The target is a GNAT family protein from Stenotrophomonas. Its binding site combines a largely hydrophobic stretch of helix with neighbouring strands and loops. The binder is a nanobody, numbered sequentially along its chain rather than by an antibody scheme.

Target sequence: MQRSQLQYDNDRLLLGTFDADGILLDQLNVRLDCAHARSAELHWLHTVGCAQQRQLQATLRALCPFLFEQVGLRRVYSMLAPDASAQIVDTLHSIGFKQEGVLRDHHLDEAGWQDRQLYALTAPAWLQRQSAEN

Starting nanobody: QVQLQESGGGLVQAGGSLRLSCAASGSTSGIILMGWYRQAPGKQRELLASILRNGNANYADSVKDRFTISRDNAKNTVYLQINSLKPEDTAVYYCNSYRLTSGGELEQYWGQGTQVTVSS

The predicted pose of the binder on its target:
Amino acid sequence: MQRSQLQYDNDRLLLGTFDADGILLDQLNVRLDCAHARSAELHWLHTVGCAQQRQLQATLRALCPFLFEQVGLRRVYSMLAPDASAQIVDTLHSIGFKQEGVLRDHHLDEAGWQDRQLYALTAPAWLQRQSAEN
Amino acid sequence: QVQLQESGGGLVQAGGSLRLSCAASGSTSGIILMGWYRQAPGKQRELLASILRNGNANYADSVKDRFTISRDNAKNTVYLQINSLKPEDTAVYYCNSYRLTSGGELEQYWGQGTQVTVSS
Repeated sequence: MQRSQLQYDNDRLLLGTFDADGILLDQLNVRLDCAHARSAELHWLHTVGCAQQRQLQATLRALCPFLFEQVGLRRVYSMLAPDASAQIVDTLHSIGFKQEGVLRDHHLDEAGWQDRQLYALTAPAWLQRQSAEN
Repeated sequence: QVQLQESGGGLVQAGGSLRLSCAASGSTSGIILMGWYRQAPGKQRELLASILRNGNANYADSVKDRFTISRDNAKNTVYLQINSLKPEDTAVYYCNSYRLTSGGELEQYWGQGTQVTVSS
């Protein structure tokens, strides 16, 4: 289990979400791409149980303002295995992520080569969504 | 816990320049982003610039041609060079930092602010 880290050259952020009692619910790795890309990849390292969707949504609702508005990213994305949990996919959709494509034979695991689905949310789409909610 | 101390504010004539400094102390090892905000009387606080530990900087469109953010990681200090000052730049300027805790939570810290007053 990885606690918080700053990995300067690759700009990785390891984030945890906790319930009201302080119990860790999931871990999220945010990999900040190079400066010119103005983008970051979200990678879920650990997710817990059936309460997961509300916690995942809360994590993204806290994280997206930070990434888009404070850090100033243009794009946030995730590459999910085709069998990624429906909870993760539903959470991404609820925040406004859109599927942009399928990356064929993008990941090798114990079952062989797997496709991955690319989901992304852009800063203009995020900002437009925030204005509509106001 | 992080403590932020701003300095370098003051009274300056229009067209002039100032360099603001913000020194961070305390639990600074987890600071991932530092930035500068300002708040004029009766207005909402607005982000001016932010800078990641690796030097990657973001600027508000309104100031990107006149303001420059930089940082000295060894001193845990962030700077804001503010040039070509206008009376509308008069505000309290606040330093801000985001710290990632060992438990993976983002915490936000604010300085007390430093006044910048631009006379015409």

Every structure and binding effect here is a computed estimate, not a measurement. Substitutions are always in the binder, and each trial is built on and compared with the current lead, initially the starting nanobody.

## Trial 1

Q: Leu33 to Ile comes with Gly103 to Asn. Leu33 rests against target Phe66, Gln70 and Val71, while Gly103 grazes target Ser4, Gly16 and Phe18. True or false: the pair costs predicted binding.

A: True, and no reliable pose emerges. Isoleucine branches closer to the backbone and may fit the helix poorly, but either substitution could be responsible.

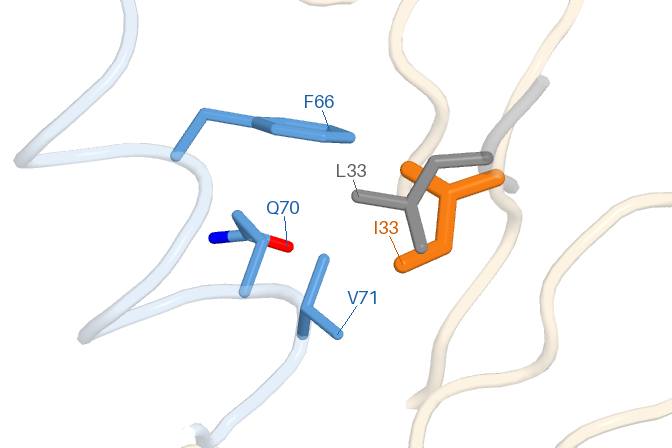
Leu33 to Ile beside target Phe66, Gln70 and Val71, with the old side chain gray, the new one orange and target residues blue. Only one of the repeated predictions is pictured each time, with dashes for its possible hydrogen bonds; the text goes by what most predictions agree on, which may be fewer bonds.

## Trial 2

Q: Asn56 touches target Ala35, and Ala57 brushes target Arg38. Do Asn56 to Gln and Ala57 to Arg help or harm predicted binding?

A: They help, and both are carried forward. Gln56 keeps the Ala35 contact, and the Arg57 backbone hydrogen-bonds to target Arg38. That bond may explain the gain, though the contacts show no role for the new arginine side chain.

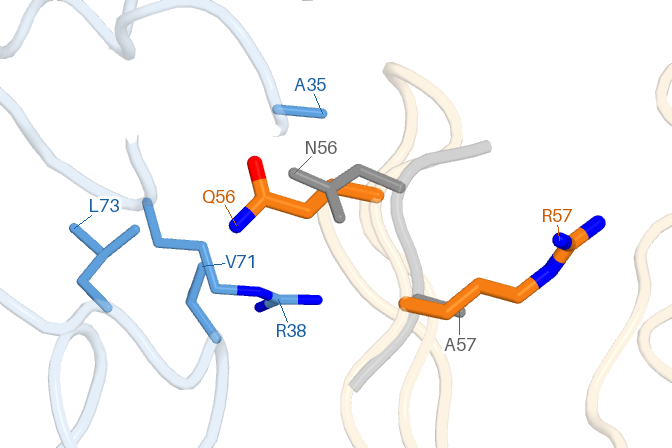
Asn56 to Gln and Ala57 to Arg near target Ala35 and Arg38.

## Trial 3

Q: Gly104 makes a backbone-to-backbone hydrogen bond with target Gly16, and Leu106 lies against target Leu15 and Phe66. Is modelled binding better with Gly104 to Thr and Leu106 to Gly?

A: No, far worse, with no dependable pose. Threonine may strain the CDR3 backbone, while glycine removes a hydrophobic side chain from a hydrophobic patch.

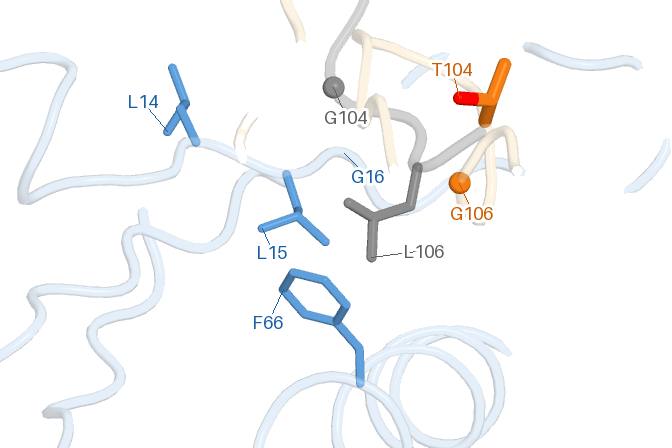
Gly104 to Thr and Leu106 to Gly, overlaid on the lead's pose near target Leu15, Gly16 and Phe66.

## Trial 4

Q: Leu33 sits on target Phe66, Gln70 and Val71, and Gly104 bonds to target Gly16. In what direction, if any, do Leu33 to Phe and Gly104 to Arg move predicted binding?

A: Steeply downward, and the binder cannot be placed with confidence. Both add bulk where the chains already meet, so crowding is plausible.

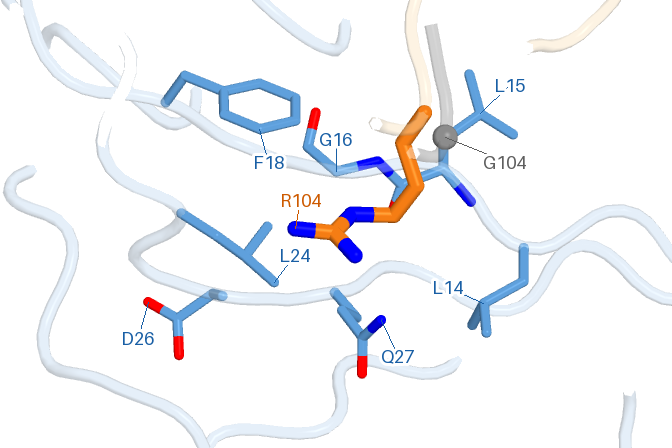
Gly104 to Arg, overlaid on the lead's pose near target Leu15, Gly16 and Phe18.

## Trial 5

Q: Ser50 hydrogen-bonds to the backbone of target Gln70, and Leu100 contacts target Leu13. With Ser50 to Ile and Leu100 to Asp, is the variant expected to bind less or more avidly than the current lead?

A: Far less avidly, and its pose is uncertain. Isoleucine lacks the bonding hydroxyl, and aspartate brings charge to a greasy surface. Either could be costly.

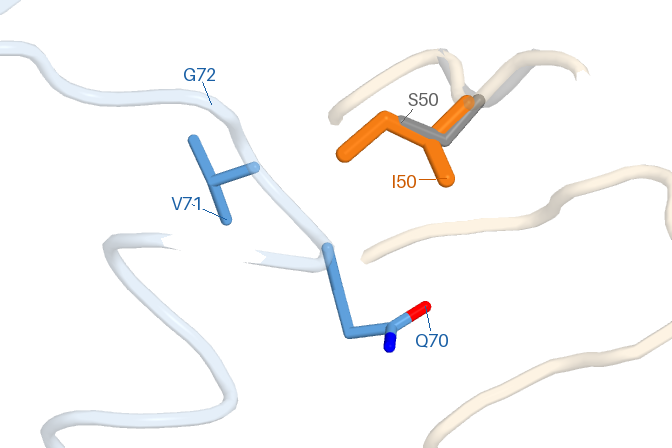
Ser50 to Ile, overlaid on the lead's pose beside target Gln70, Val71 and Gly72.

## Trial 6

Q: Asn58 bonds to the backbone of target Gln70 and touches target Val71 and Gly72, while Leu100 meets target Leu13. True or false: Asn58 to Thr with Leu100 to Pro costs predicted binding.

A: True, heavily, and no trustworthy pose remains. Threonine may be too short to make the bond, and proline may distort CDR3.

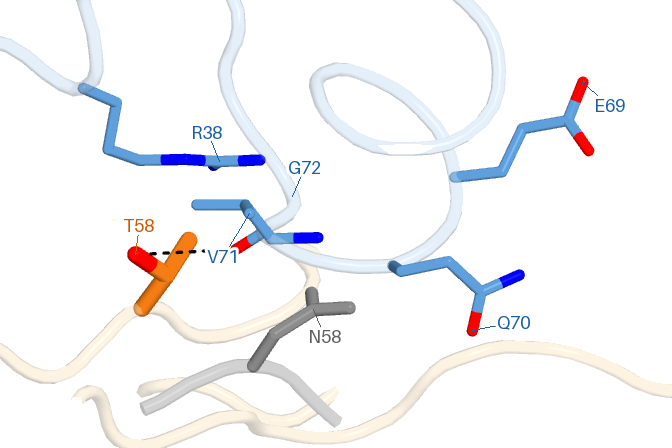
Asn58 to Thr near target Gln70, Val71 and Gly72.

## Trial 7

Q: Ser50 bonds to the backbone of target Gln70, and Tyr98 leans on target Phe66 and Gln70. Do Ser50 to Met and Tyr98 to Ile help or harm modelled binding?

A: They harm it greatly, leaving the pose unresolved. The pair removes a hydrogen-bond donor and an aromatic ring, both of which probably suit this helix.

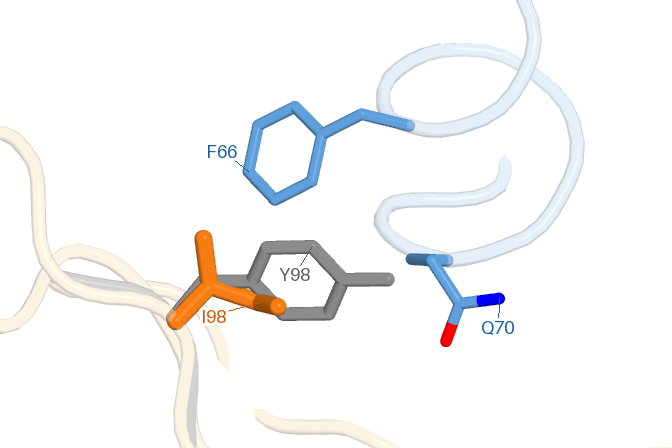
Tyr98 to Ile, overlaid on the lead's pose beside target Phe66 and Gln70.

## Trial 8

Q: Asn54 touches target Asn10 and hydrogen-bonds to target Asp11, while the Arg57 backbone bonds to target Arg38. Is predicted binding better with Asn54 to Lys and Arg57 to Lys?

A: No, worse. Lys54 lies against target Tyr8 and Asp9 without forming a salt bridge, and Lys57 has no consistent partner. Both old bonds vanish, as does that between binder Gly104 and target Gly16, which likely explains the drop.

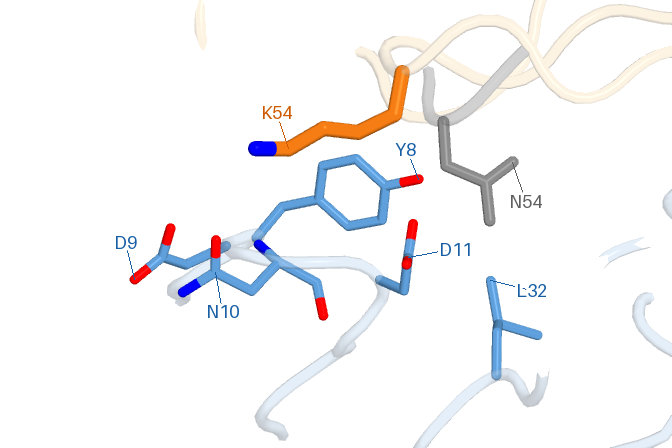
Asn54 to Lys near target Tyr8, Asp9, Asn10 and Asp11.

## Trial 9

Q: Leu33 covers target Phe66, Gln70 and Val71, and Gly104 pairs with target Gly16. Which way, if any, do Leu33 to Arg and Gly104 to Thr move computed binding?

A: Far downward, without a credible pose. Burying a charge against phenylalanine and valine is probably unfavorable, though Thr104 also appears in the large loss of trial 3.

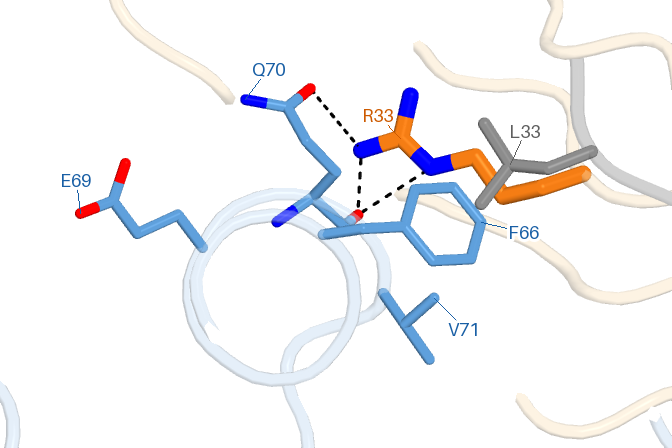
Leu33 to Arg beside target Phe66, Gln70 and Val71.

## Trial 10

Q: Ile32 contacts target Leu13 and Phe66, and Tyr98 contacts target Phe66 and Gln70. Are Ile32 to Met and Tyr98 to Glu predicted to make binding less or more avid?

A: Much less avid, with no settled pose. Methionine stays hydrophobic, so swapping a ring for an acid beside target Phe66 seems the likelier cause, though it is not tested alone.

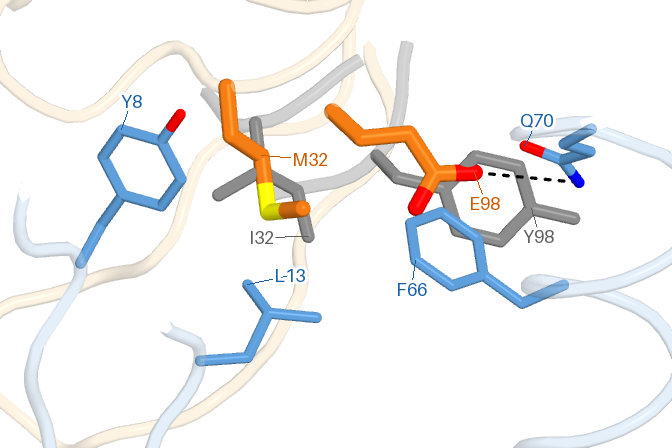
Ile32 to Met and Tyr98 to Glu near target Leu13, Phe66 and Gln70.

## Trial 11

Q: Gln56 touches target Ala35, and Leu100 touches target Leu13. True or false: Gln56 to Tyr with Leu100 to Trp costs predicted binding.

A: False; it gains, and this variant becomes the current lead. Tyr56 spreads over target Leu32, Ala35, Arg38, Val71 and Leu73 and hydrogen-bonds to Arg38. Trp100 meets target Leu15 and Leu63 and bonds to the backbone of target Gly16.

The pose shifts: binder Ser102 now pairs with the backbone of target Phe18, while binder Gly104 and Asn54 release target Gly16 and Asp11. Both rings probably contribute, since each combines a broad nonpolar face with a hydrogen-bonding group.

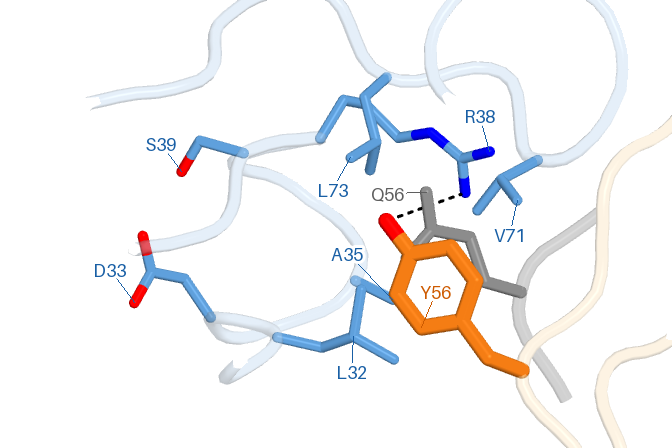
Gln56 to Tyr among target Leu32, Ala35, Arg38, Val71 and Leu73.

## Trial 12

Q: Arg53 only skims target Tyr8, and Leu106 now rests on target Leu63 and Phe66. Do Arg53 to Ile and Leu106 to Phe help or harm predicted binding?

A: They help, and both join the current lead. Ile53 settles against target Tyr8, and Phe106 extends its contacts to target Ala62. Binder Ile32 and Leu52 also gain target Leu13 and Phe66, respectively. Fuller hydrophobic packing is the likely reason.

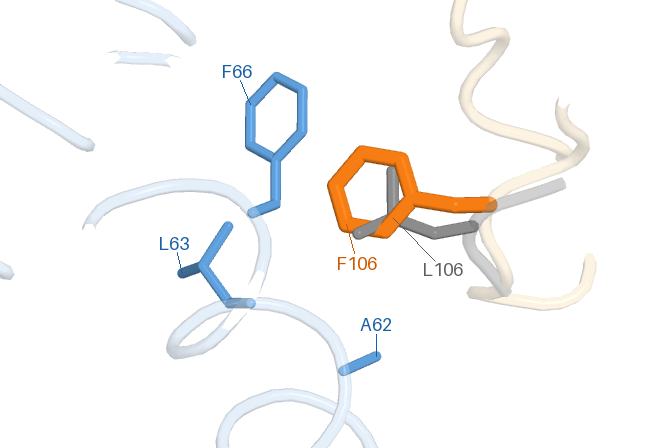
Leu106 to Phe beside target Ala62, Leu63 and Phe66.

## Trial 13

Q: Leu33 lies on target Phe66, Gln70 and Val71, and Phe106 on target Ala62, Leu63 and Phe66. Is modelled binding better with Leu33 to Pro and Phe106 to Trp?

A: No, far worse. The pose moves, Pro33 merely grazes target Tyr8, and binder Ile32 loses its former partners. Trp106 still reaches target Phe66 and bonds to the Ala62 backbone, so disruption of CDR1 by proline looks the likelier cause.

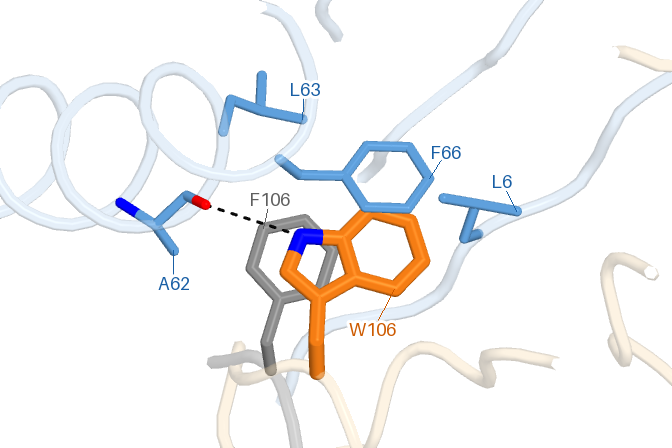
Phe106 to Trp near target Leu6, Ala62, Leu63 and Phe66.

## Trial 14

Q: Asn58 now hydrogen-bonds to target Arg38 and the Gln70 backbone, while Phe106 covers target Ala62, Leu63 and Phe66. In what direction, if any, do Asn58 to Val and Phe106 to Trp move predicted binding?

A: Sharply downward. Trp106 keeps target Leu63 and Phe66. Val58 stays in contact but makes neither bond, a likely loss that a new salt bridge between binder Asp61 and target Arg38 does not offset.

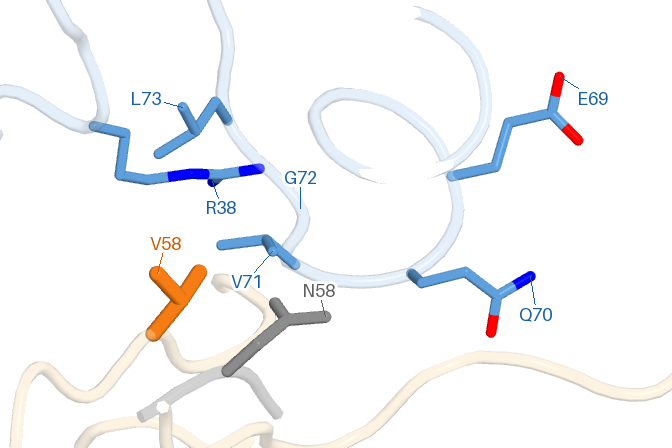
Asn58 to Val near target Arg38, Gln70, Val71 and Gly72.

## Trial 15

Q: Asn58 links target Arg38 and Gln70, and Gly103 brushes target Thr17 and Phe18. With Asn58 to Ile and Gly103 to Glu, is expected binding less or more avid?

A: Less avid. Ile58 touches target Val71 and Gly72 but forms no hydrogen bonds, and Glu103 just grazes target Ser4. Binder Trp100 and Ser102 also lose their bonds to the target backbone, so the damage may come from both loops.

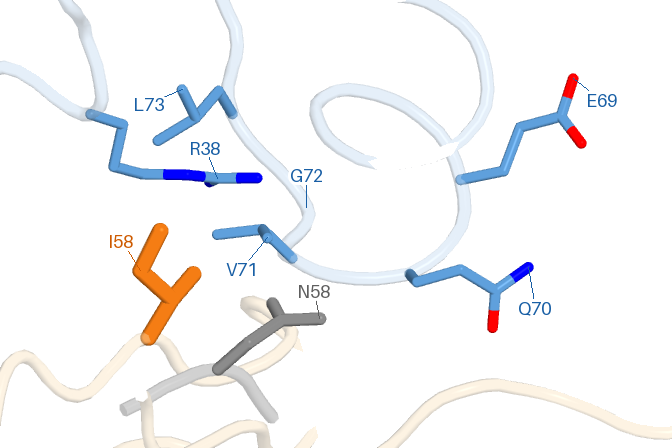
Asn58 to Ile near target Arg38, Gln70, Val71 and Gly72.

## Trial 16

Q: Leu52 nestles among target Leu13, Leu32, Phe66 and Val71, while Arg99 skims target Gln5. True or false: Leu52 to Ile with Arg99 to Gly costs predicted binding.

A: True, by a wide margin. Ile52 reaches only target Tyr8 and Val71, Gly99 has no lasting contact, and binder Asn54 and Asn58 each lose a hydrogen bond. Leucine's shape probably fits this hollow better, though glycine may also loosen CDR3.

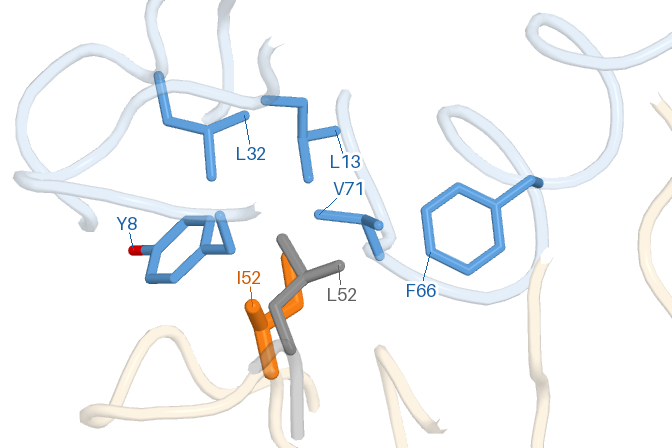
Leu52 to Ile among target Tyr8, Leu13, Leu32, Phe66 and Val71.

## Trial 17

Q: Ser29 lightly touches target Gln5, and Phe106 lies on target Ala62, Leu63 and Phe66. Do Ser29 to Asp and Phe106 to Trp help or harm computed binding?

A: Neither, really, so the current lead stays. Asp29 finds no steady partner. Trp106 keeps target Ala62 and Phe66 and bonds to the Ala62 backbone, while binder Ile32 loses contacts. Tryptophan appears tolerated, which points to Pro33 and Val58 as the main problems in trials 13 and 14.

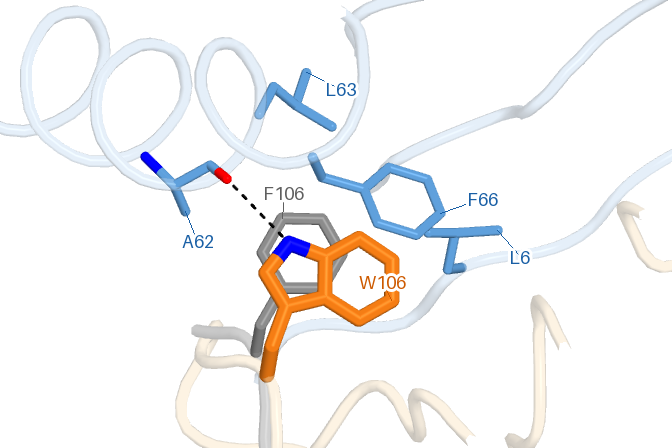
Phe106 to Trp beside target Leu6, Ala62, Leu63 and Phe66.

## What the target wants

The best design comes from trial 12 and carries Ile53, Tyr56, Arg57, Trp100 and Phe106. Its modelled interface is confident, and its predicted binding is far better than the start's.

Final nanobody: QVQLQESGGGLVQAGGSLRLSCAASGSTSGIILMGWYRQAPGKQRELLASILINGYRNYADSVKDRFTISRDNAKNTVYLQINSLKPEDTAVYYCNSYRWTSGGEFEQYWGQGTQVTVSS

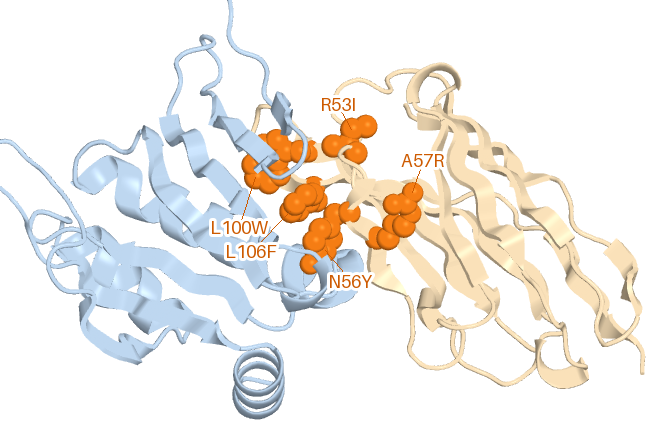
The final complex, with the target pale blue, the binder pale orange and the changed side chains as orange spheres.

The predictions favor hydrophobic cover around target Phe66 and Val71, supplied by binder Ile32, Leu33, Leu52, Tyr98 and Phe106. At the edges they favor nonpolar Ile53 against target Tyr8, and large aromatics that also hydrogen-bond: Tyr56 by target Arg38, and Trp100 by target Leu15 and Gly16.

They also favor keeping the binder's polar anchors. Tyr37, Ser50 and Asn58 hold target Gln70, Asn58 and the Arg57 backbone hold target Arg38, Asn54 bonds to target Asp9, and Ser102 pairs with target Phe18.

Variants fare worse when they put charge or proline into the hydrophobic contacts, replace Ser50 or Asn58 with nonpolar residues, swap Leu33 or Leu52 for isoleucine, enlarge Gly103 or Gly104, or strip the side chain from position 106. Because every trial pairs two substitutions, these preferences for individual positions remain inferences.